# An antibody Fv against a MoaF-like domain-containing protein

The target was a MoaF-like domain-containing protein from Pseudomonadota.

Target sequence: MSVEHFPIGQEMDVAYPNFKVSQTLLSVTQLRFETKEGLFARTETVDIQVVPLGNRIFAVSWQEKDGATVTNVQDYDRGLVHSFATLPDGKFLRMTGPIVVTRPADRVPDDRPERNKALVLEAMTSLFQRHDASAVERL

Starting Fv, heavy (HC) and light (LC) chains each numbered sequentially: VH: EVQLVQSGAEVKKPGESLKISCKASGYTFTNYLIGWVRQMPGKGLEWMGIIRIDKSLIRYSPSFQGQVTISADKSISTAYLQWSSLKASDTAMYYCARTSIGLIAFDYWGQGTLVTVSS VL: DIQMTQSPSSLSASVGDRVTITCQASQDIRFRLNWYQQKPGKAPKLLIYDASNLETGVPSRFSGSGSGTDFTLTISSLQPEDIATYYCQQWTRNTPSTFGQGTKVEIK

Structure prediction before any mutation:
Amino acid sequence: MSVEHFPIGQEMDVAYPNFKVSQTLLSVTQLRFETKEGLFARTETVDIQVVPLGNRIFAVSWQEKDGATVTNVQDYDRGLVHSFATLPDGKFLRMTGPIVVTRPADRVPDDRPERNKALVLEAMTSLFQRHDASAVERL
Amino acid sequence: EVQLVQSGAEVKKPGESLKISCKASGYTFTNYLIGWVRQMPGKGLEWMGIIRIDKSLIRYSPSFQGQVTISADKSISTAYLQWSSLKASDTAMYYCARTSIGLIAFDYWGQGTLVTVSS
Amino acid sequence: DIQMTQSPSSLSASVGDRVTITCQASQDIRFRLNWYQQKPGKAPKLLIYDASNLETGVPSRFSGSGSGTDFTLTISSLQPEDIATYYCQQWTRNTPSTFGQGTKVEIK
């Protein structure tokens, strides 16, 4: 699993035990989050790093303007986000919530396995054509 | 170190105005909210209202809506609680306390301001 | 408004006793409940936030549990310095916050 499978353009809600956060996955380097909790509502666009963990699981980390640090494990296999946040005052939050996709990711063809096979076959064919005609009968 | 330092005790007569202060230090004032809590003599805590500093948004308890004014001055990191006309029933201890947007609890409190209103 | 009812209003216990204080909300508040300690003549102090999270510097004998409408503060082994009044507070973010009426804890 590579970072290119990160669901760019997706909007989602994560329902943590005490609040819901909306996230827009703007790119592999940025997301925007929003909470709509009345007086406590807030929106911020943050610079992220994405580390693919395999099986549709991504570690996404950032620092917020107030100095808070956040690491989210986005587990699309189980449909959960595990959030680990250290607030500017040192309080440590650990929260898990289900993902609800509210806008699907931008369309990306899922043909990578077949395309990789085609590239390998193309390379091998070119090699045999250029280097050794007798090797052709082996294929 | 995070501190909330409130103005000193007040002795007032009914009908007088009053503005008490809560000066914050040791943190970024605009990243937090300041709430006010009343405690009448021998009684429990009463949530009066709160101000979100960065947006100057205010929420009052229904019991205090129209009875007090909450405000802040960002330039001096100070929140205020104000009465236009005090009543004897306003005699109480008044606390300011802060909370963050992300974790909603009063984690630091001022020392309290005792307001005494007597005829 | 969401009303918070604490039980008991007061209690006396011996040093070393397990002490339990309950708080009931008039409607579902999920985990949006905080506990505070107020010693005589002092400002309140945060003990527990979001029902079960211990504030930094608070002794591990304090714990919180519950969700929805029913919440408990537990002191596993009461100490002399725990003489105080304890308050729960709901904060559902979209409504004004409210405190319980308090529970006075004394040593007998």

All structures and effects on binding described here came from computation, not experiment.

## CDR-L1 at target Asn18 and Glu37

Our model suggested that changing LC Arg32 to Phe hindered recognition of the target. The arginine had hydrogen-bonded to the backbone of target Asn18 and formed a salt bridge with target Glu37. Phenylalanine still lay against Asn18 but could make neither bond, which probably explains the loss. Nearby, LC Phe31 lost its backbone hydrogen bond to Asn18. The starting design remained the reference.

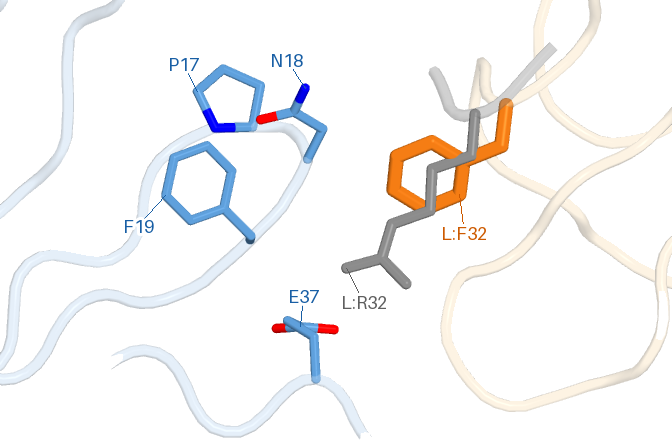
LC Arg32 to Phe near target Asn18 and Glu37, with the old side chain gray, the new one orange and target residues blue. In every panel, a dashed line is a polar contact in that particular model; the text counts only contacts that most of the models share.

## The heavy-chain loops, from target Phe40 to Leu93

The predicted effect of HC Gly102 to Tyr on binding was positive. This CDR-H3 glycine had only grazed target Leu93. Tyrosine hydrogen-bonded to target Arg42, Glu64 and Asp66, and reached across Ala68, Leu87 and Pro88. An aromatic ring tipped with a hydroxyl seemed well suited to a nonpolar patch bordered by charges. This variant became the reference.

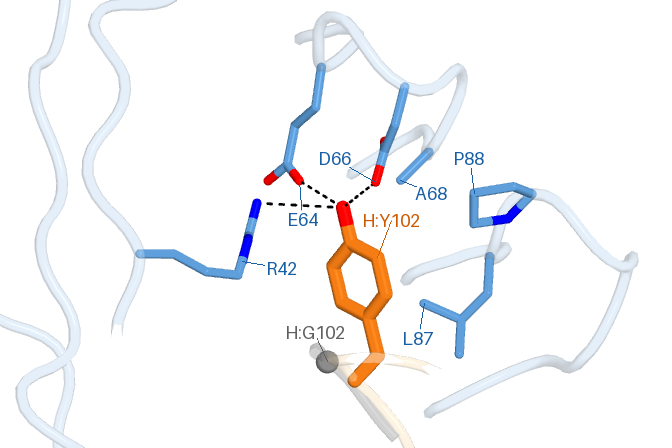
HC Gly102 to Tyr among target Arg42, Glu64, Asp66, Ala68, Leu87 and Pro88.

Pairing HC Tyr32 to Arg with HC Leu33 to Thr, both in CDR-H1, gave a large loss of predicted affinity. Like the tyrosine, the arginine only brushed target Asp89. Leucine had covered target Leu39 and Phe40, whereas the smaller, more polar threonine kept only Phe40. Poorer hydrophobic cover may have mattered, but neither change was tested alone.

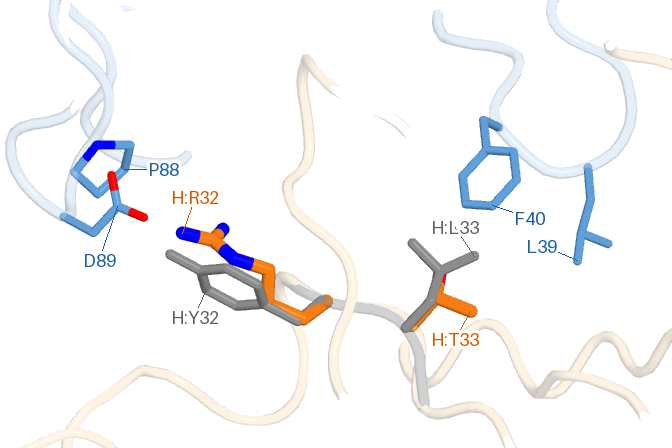
HC Tyr32 to Arg and Leu33 to Thr, with target Leu39, Phe40, Pro88 and Asp89.

Engineered into the reference, HC Ile104 to Phe loosened modelled binding. The ring kept isoleucine's contact with target Phe40 and added Glu37, while HC Thr99 also met Phe40. The added contacts did not explain the decline, though a bulky ring beside a carboxylate may have fitted poorly.

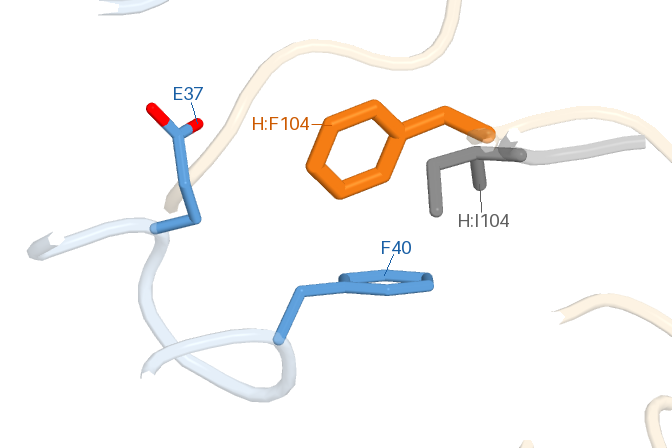
HC Ile104 to Phe beside target Glu37 and Phe40.

HC Tyr102 to Glu weakened predicted binding. Glutamate formed a salt bridge with target Arg42 and still touched Leu87, but it gave up Ala68 and Pro88. It also placed a negative charge beside target Glu64 and Asp66, where tyrosine had made hydrogen bonds. Repulsion and the missing ring probably outweighed the new ion pair.

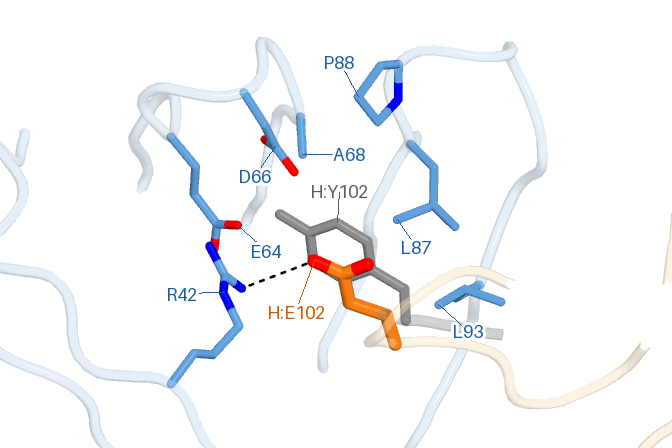
HC Tyr102 to Glu, with target Arg42, Glu64, Asp66, Leu87 and their neighbours.

The model indicated that HC Ile104 to Asn left recognition about the same. Asparagine still rested against target Phe40, and HC Thr99 again joined it. Set beside the phenylalanine result, this suggested that modest size mattered more here than hydrophobicity. The reference kept its isoleucine.

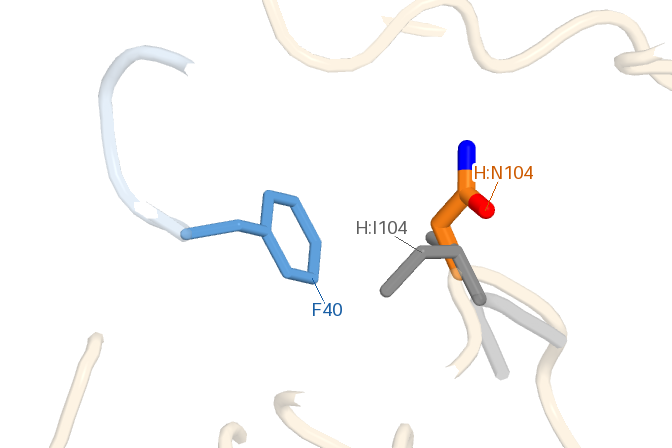
HC Ile104 to Asn next to target Phe40.

For HC Leu103 to Gln, the computed effect on binding was negative. Leucine had nestled against Leu87, Lys91 and Leu93 on the target's strands. Glutamine retained only Leu93, and neighbouring HC Tyr102 slipped off target Ala68 and Pro88. A polar amide was apparently a poor match for this largely aliphatic surface.

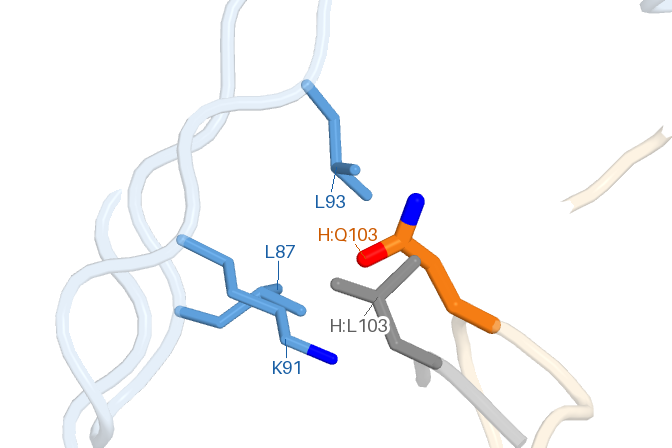
HC Leu103 to Gln, with target Leu87, Lys91 and Leu93.

## Both chains around the target's Glu37 to Arg42 loop

A variant combining HC Leu33 to Ile, LC Asp50 to Ser and LC Arg93 to Val lost predicted affinity. Ile33 kept target Leu39 and Phe40, Val93 kept target Glu37 and Phe40, and Ser50 gained a hydrogen bond to target Asn18. However, the pose shifted, and HC Tyr102 lost its hydrogen bond to target Asp66 and its close fit against Arg42. That may have been the cost, though it could not be traced to one change.

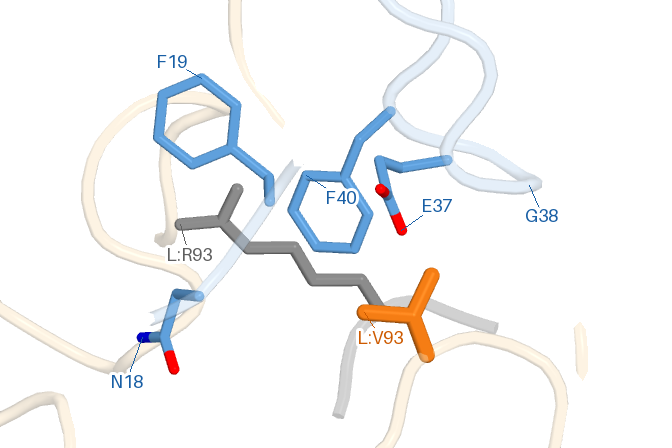
LC Arg93 to Val, with target Asn18, Phe19, Glu37, Gly38 and Phe40.

Introduced together, HC Asn31 to Thr, Arg52 to Asp and Tyr102 to Phe were predicted to loosen binding greatly. The complex could not be modelled reliably, so only the old contacts offered clues. Asn31 had been peripheral, but Arg52, in CDR-H2, had hydrogen-bonded to the backbone of target Leu39 and Ala41. Aspartate cannot donate such bonds, and phenylalanine lacks the hydroxyl of Tyr102. Either loss could have contributed.

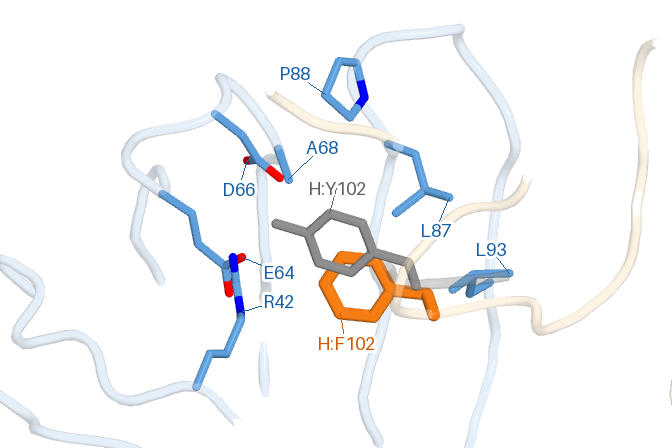
HC Tyr102 to Phe, with target Arg42, Glu64, Asp66, Leu87 and nearby residues.

HC Arg98 to Pro with LC Arg93 to Gly weakened computed binding. Proline gave up the salt bridge to target Asp89, and glycine only skimmed target Glu37 and Phe40, where arginine had lain. HC Tyr102 also let go of target Asp66. Both substitutions can alter a loop's conformation, and their effects could not be separated.

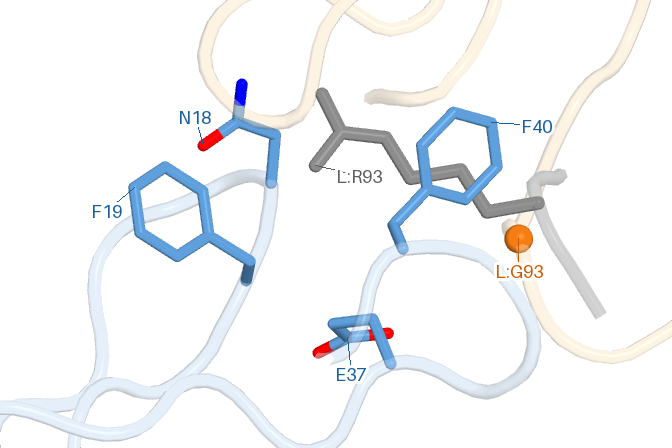
LC Arg93 to Gly near target Asn18, Phe19, Glu37 and Phe40.

Our model suggested that HC Arg52 to Trp, Tyr102 to Gln and Ile104 to His together severely hindered recognition. No trustworthy placement on the target emerged. The changes replaced the arginine that held the target's loop backbone and the tyrosine that spanned its mixed patch, and put a ring at the position facing target Phe40. Any of these may have been costly.

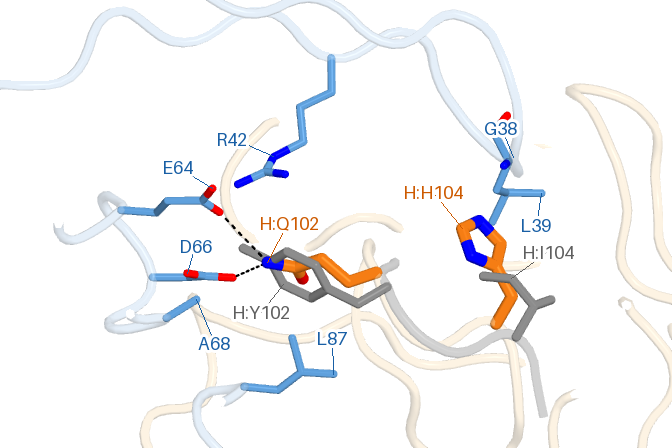
HC Tyr102 to Gln and Ile104 to His, with target Leu39, Arg42, Glu64, Asp66 and surrounding residues.

The predicted effect of HC Arg59 to Tyr, Arg98 to Leu and Leu103 to Tyr was negative. Tyr59 settled against target Leu39, and Tyr103 kept leucine's contacts while adding a hydrogen bond to target Lys91. Against that, the salt bridges from HC Arg98 to target Asp89 and from LC Arg32 to target Glu37 disappeared, and HC Tyr102 left target Ala68 and Pro88. The same slippage had accompanied Gln103, hinting that position 103 helped seat its neighbour.

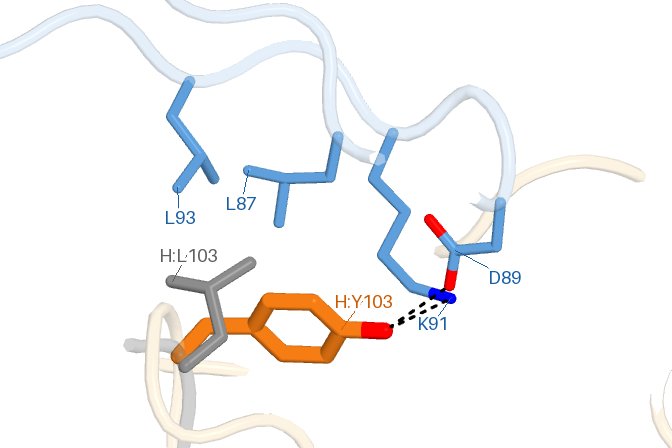
HC Leu103 to Tyr near target Leu87, Asp89, Lys91 and Leu93, with the old binder laid onto the new pose.

HC Arg52 to Gly with HC Ser100 to Asp brought a steep drop in predicted affinity, and the binding geometry was left uncertain. Serine had only brushed target Phe40, while glycine removed the side chain that bonded to the target backbone. Every variant lacking Arg52 had now fared very poorly, which implicated that residue, although it was never changed alone.

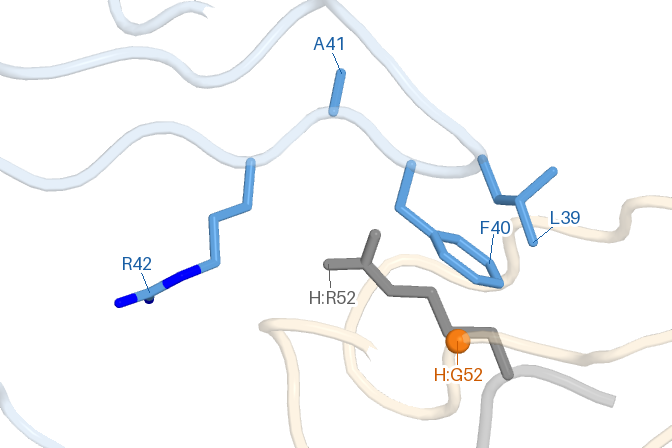
HC Arg52 to Gly beside target Leu39, Phe40, Ala41 and Arg42.

## The light-chain rim near target Asn18

Built into the reference, LC Phe31 to Gln with LC Thr92 to Asn tightened modelled binding. Phe31 had made only glancing contact with target Asn18 in the reference, whereas Gln31 restored the backbone hydrogen bond seen in the starting design. Neither residue at 92 engaged the target consistently. A polar side chain may have suited this edge, but the contribution of each change was unresolved. Both were carried forward in the new reference.

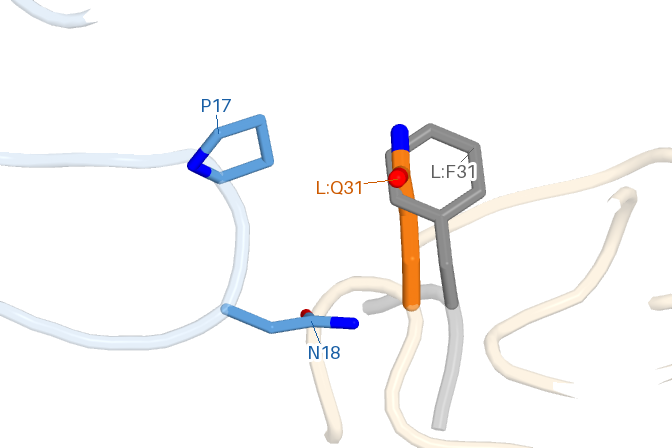
LC Phe31 to Gln beside target Pro17 and Asn18.

## CDR-H3 on either side of Tyr102

HC Ile101 to Leu, Leu103 to Ile and Ile104 to Pro together improved predicted binding. Each kept its predecessor's target partners: Phe40 and Arg42 for Leu101; Leu87, Lys91 and Leu93 for Ile103; and Phe40 for Pro104. HC Thr99 gained contact with target Phe40, while HC Arg98 lost its salt bridge to target Asp89. The contacts did not clearly explain the gain, though a closer fit or a loop stiffened by proline was plausible. All three changes were kept.

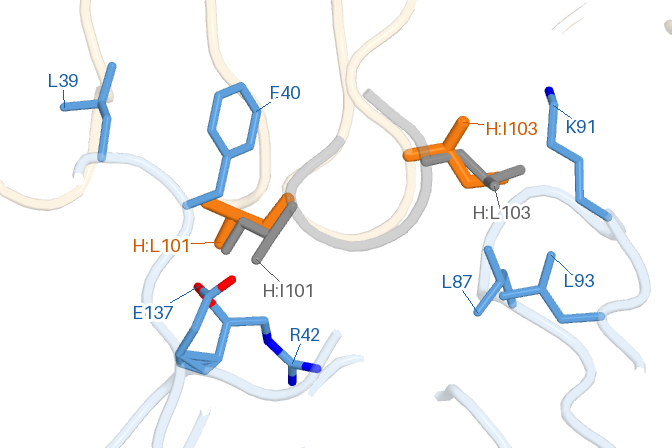
HC Ile101 to Leu and Leu103 to Ile, with target Phe40, Arg42, Leu87, Lys91 and Leu93.

## The complex as a whole

That variant was the best overall, with a confidently modelled interface and far better predicted binding than the start. It carried the new HC Leu101, Tyr102, Ile103 and Pro104, plus LC Gln31 and Asn92.

Final sequence: VH: EVQLVQSGAEVKKPGESLKISCKASGYTFTNYLIGWVRQMPGKGLEWMGIIRIDKSLIRYSPSFQGQVTISADKSISTAYLQWSSLKASDTAMYYCARTSLYIPAFDYWGQGTLVTVSS VL: DIQMTQSPSSLSASVGDRVTITCQASQDIRQRLNWYQQKPGKAPKLLIYDASNLETGVPSRFSGSGSGTDFTLTISSLQPEDIATYYCQQWNRNTPSTFGQGTKVEIK

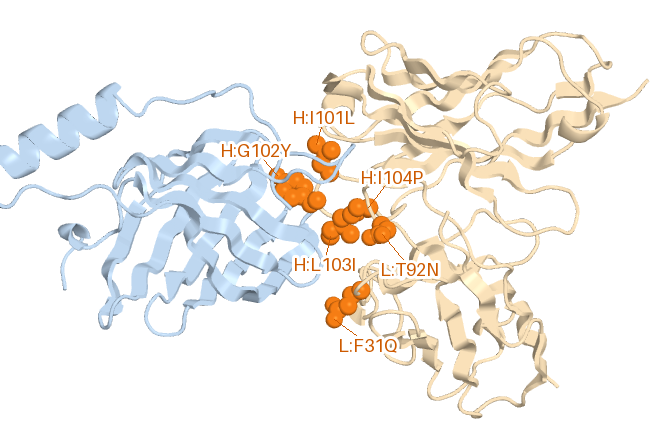
The final complex, with the target pale blue, the binder pale orange and side chains differing from the start as orange spheres.

## What this target wants from a binder

The predictions favored tyrosine at HC 102, the only change that helped on its own, with its ring over target Ala68, Leu87 and Pro88 and hydrogen bonds to Arg42, Glu64 and Asp66. They favored branched aliphatic neighbours at HC 101 and 103, and a compact residue at HC 104. Target Leu39 and Phe40 were well served by hydrophobic cover from HC Leu33, HC Leu57 and LC Trp91.

At the target's loops, the predictions favored keeping LC Arg32 for Asn18 and Glu37. On the weaker evidence of combined changes, they also favored HC Arg52 for the Leu39 and Ala41 backbone, LC Arg93 against Glu37 and Phe40, and glutamine at LC 31. The salt bridge to target Asp89 appeared dispensable.

The changes to avoid were an acid at HC 102, a polar amide at HC 103, a bulky ring at HC 104 and, more tentatively, anything that unseated HC Tyr102.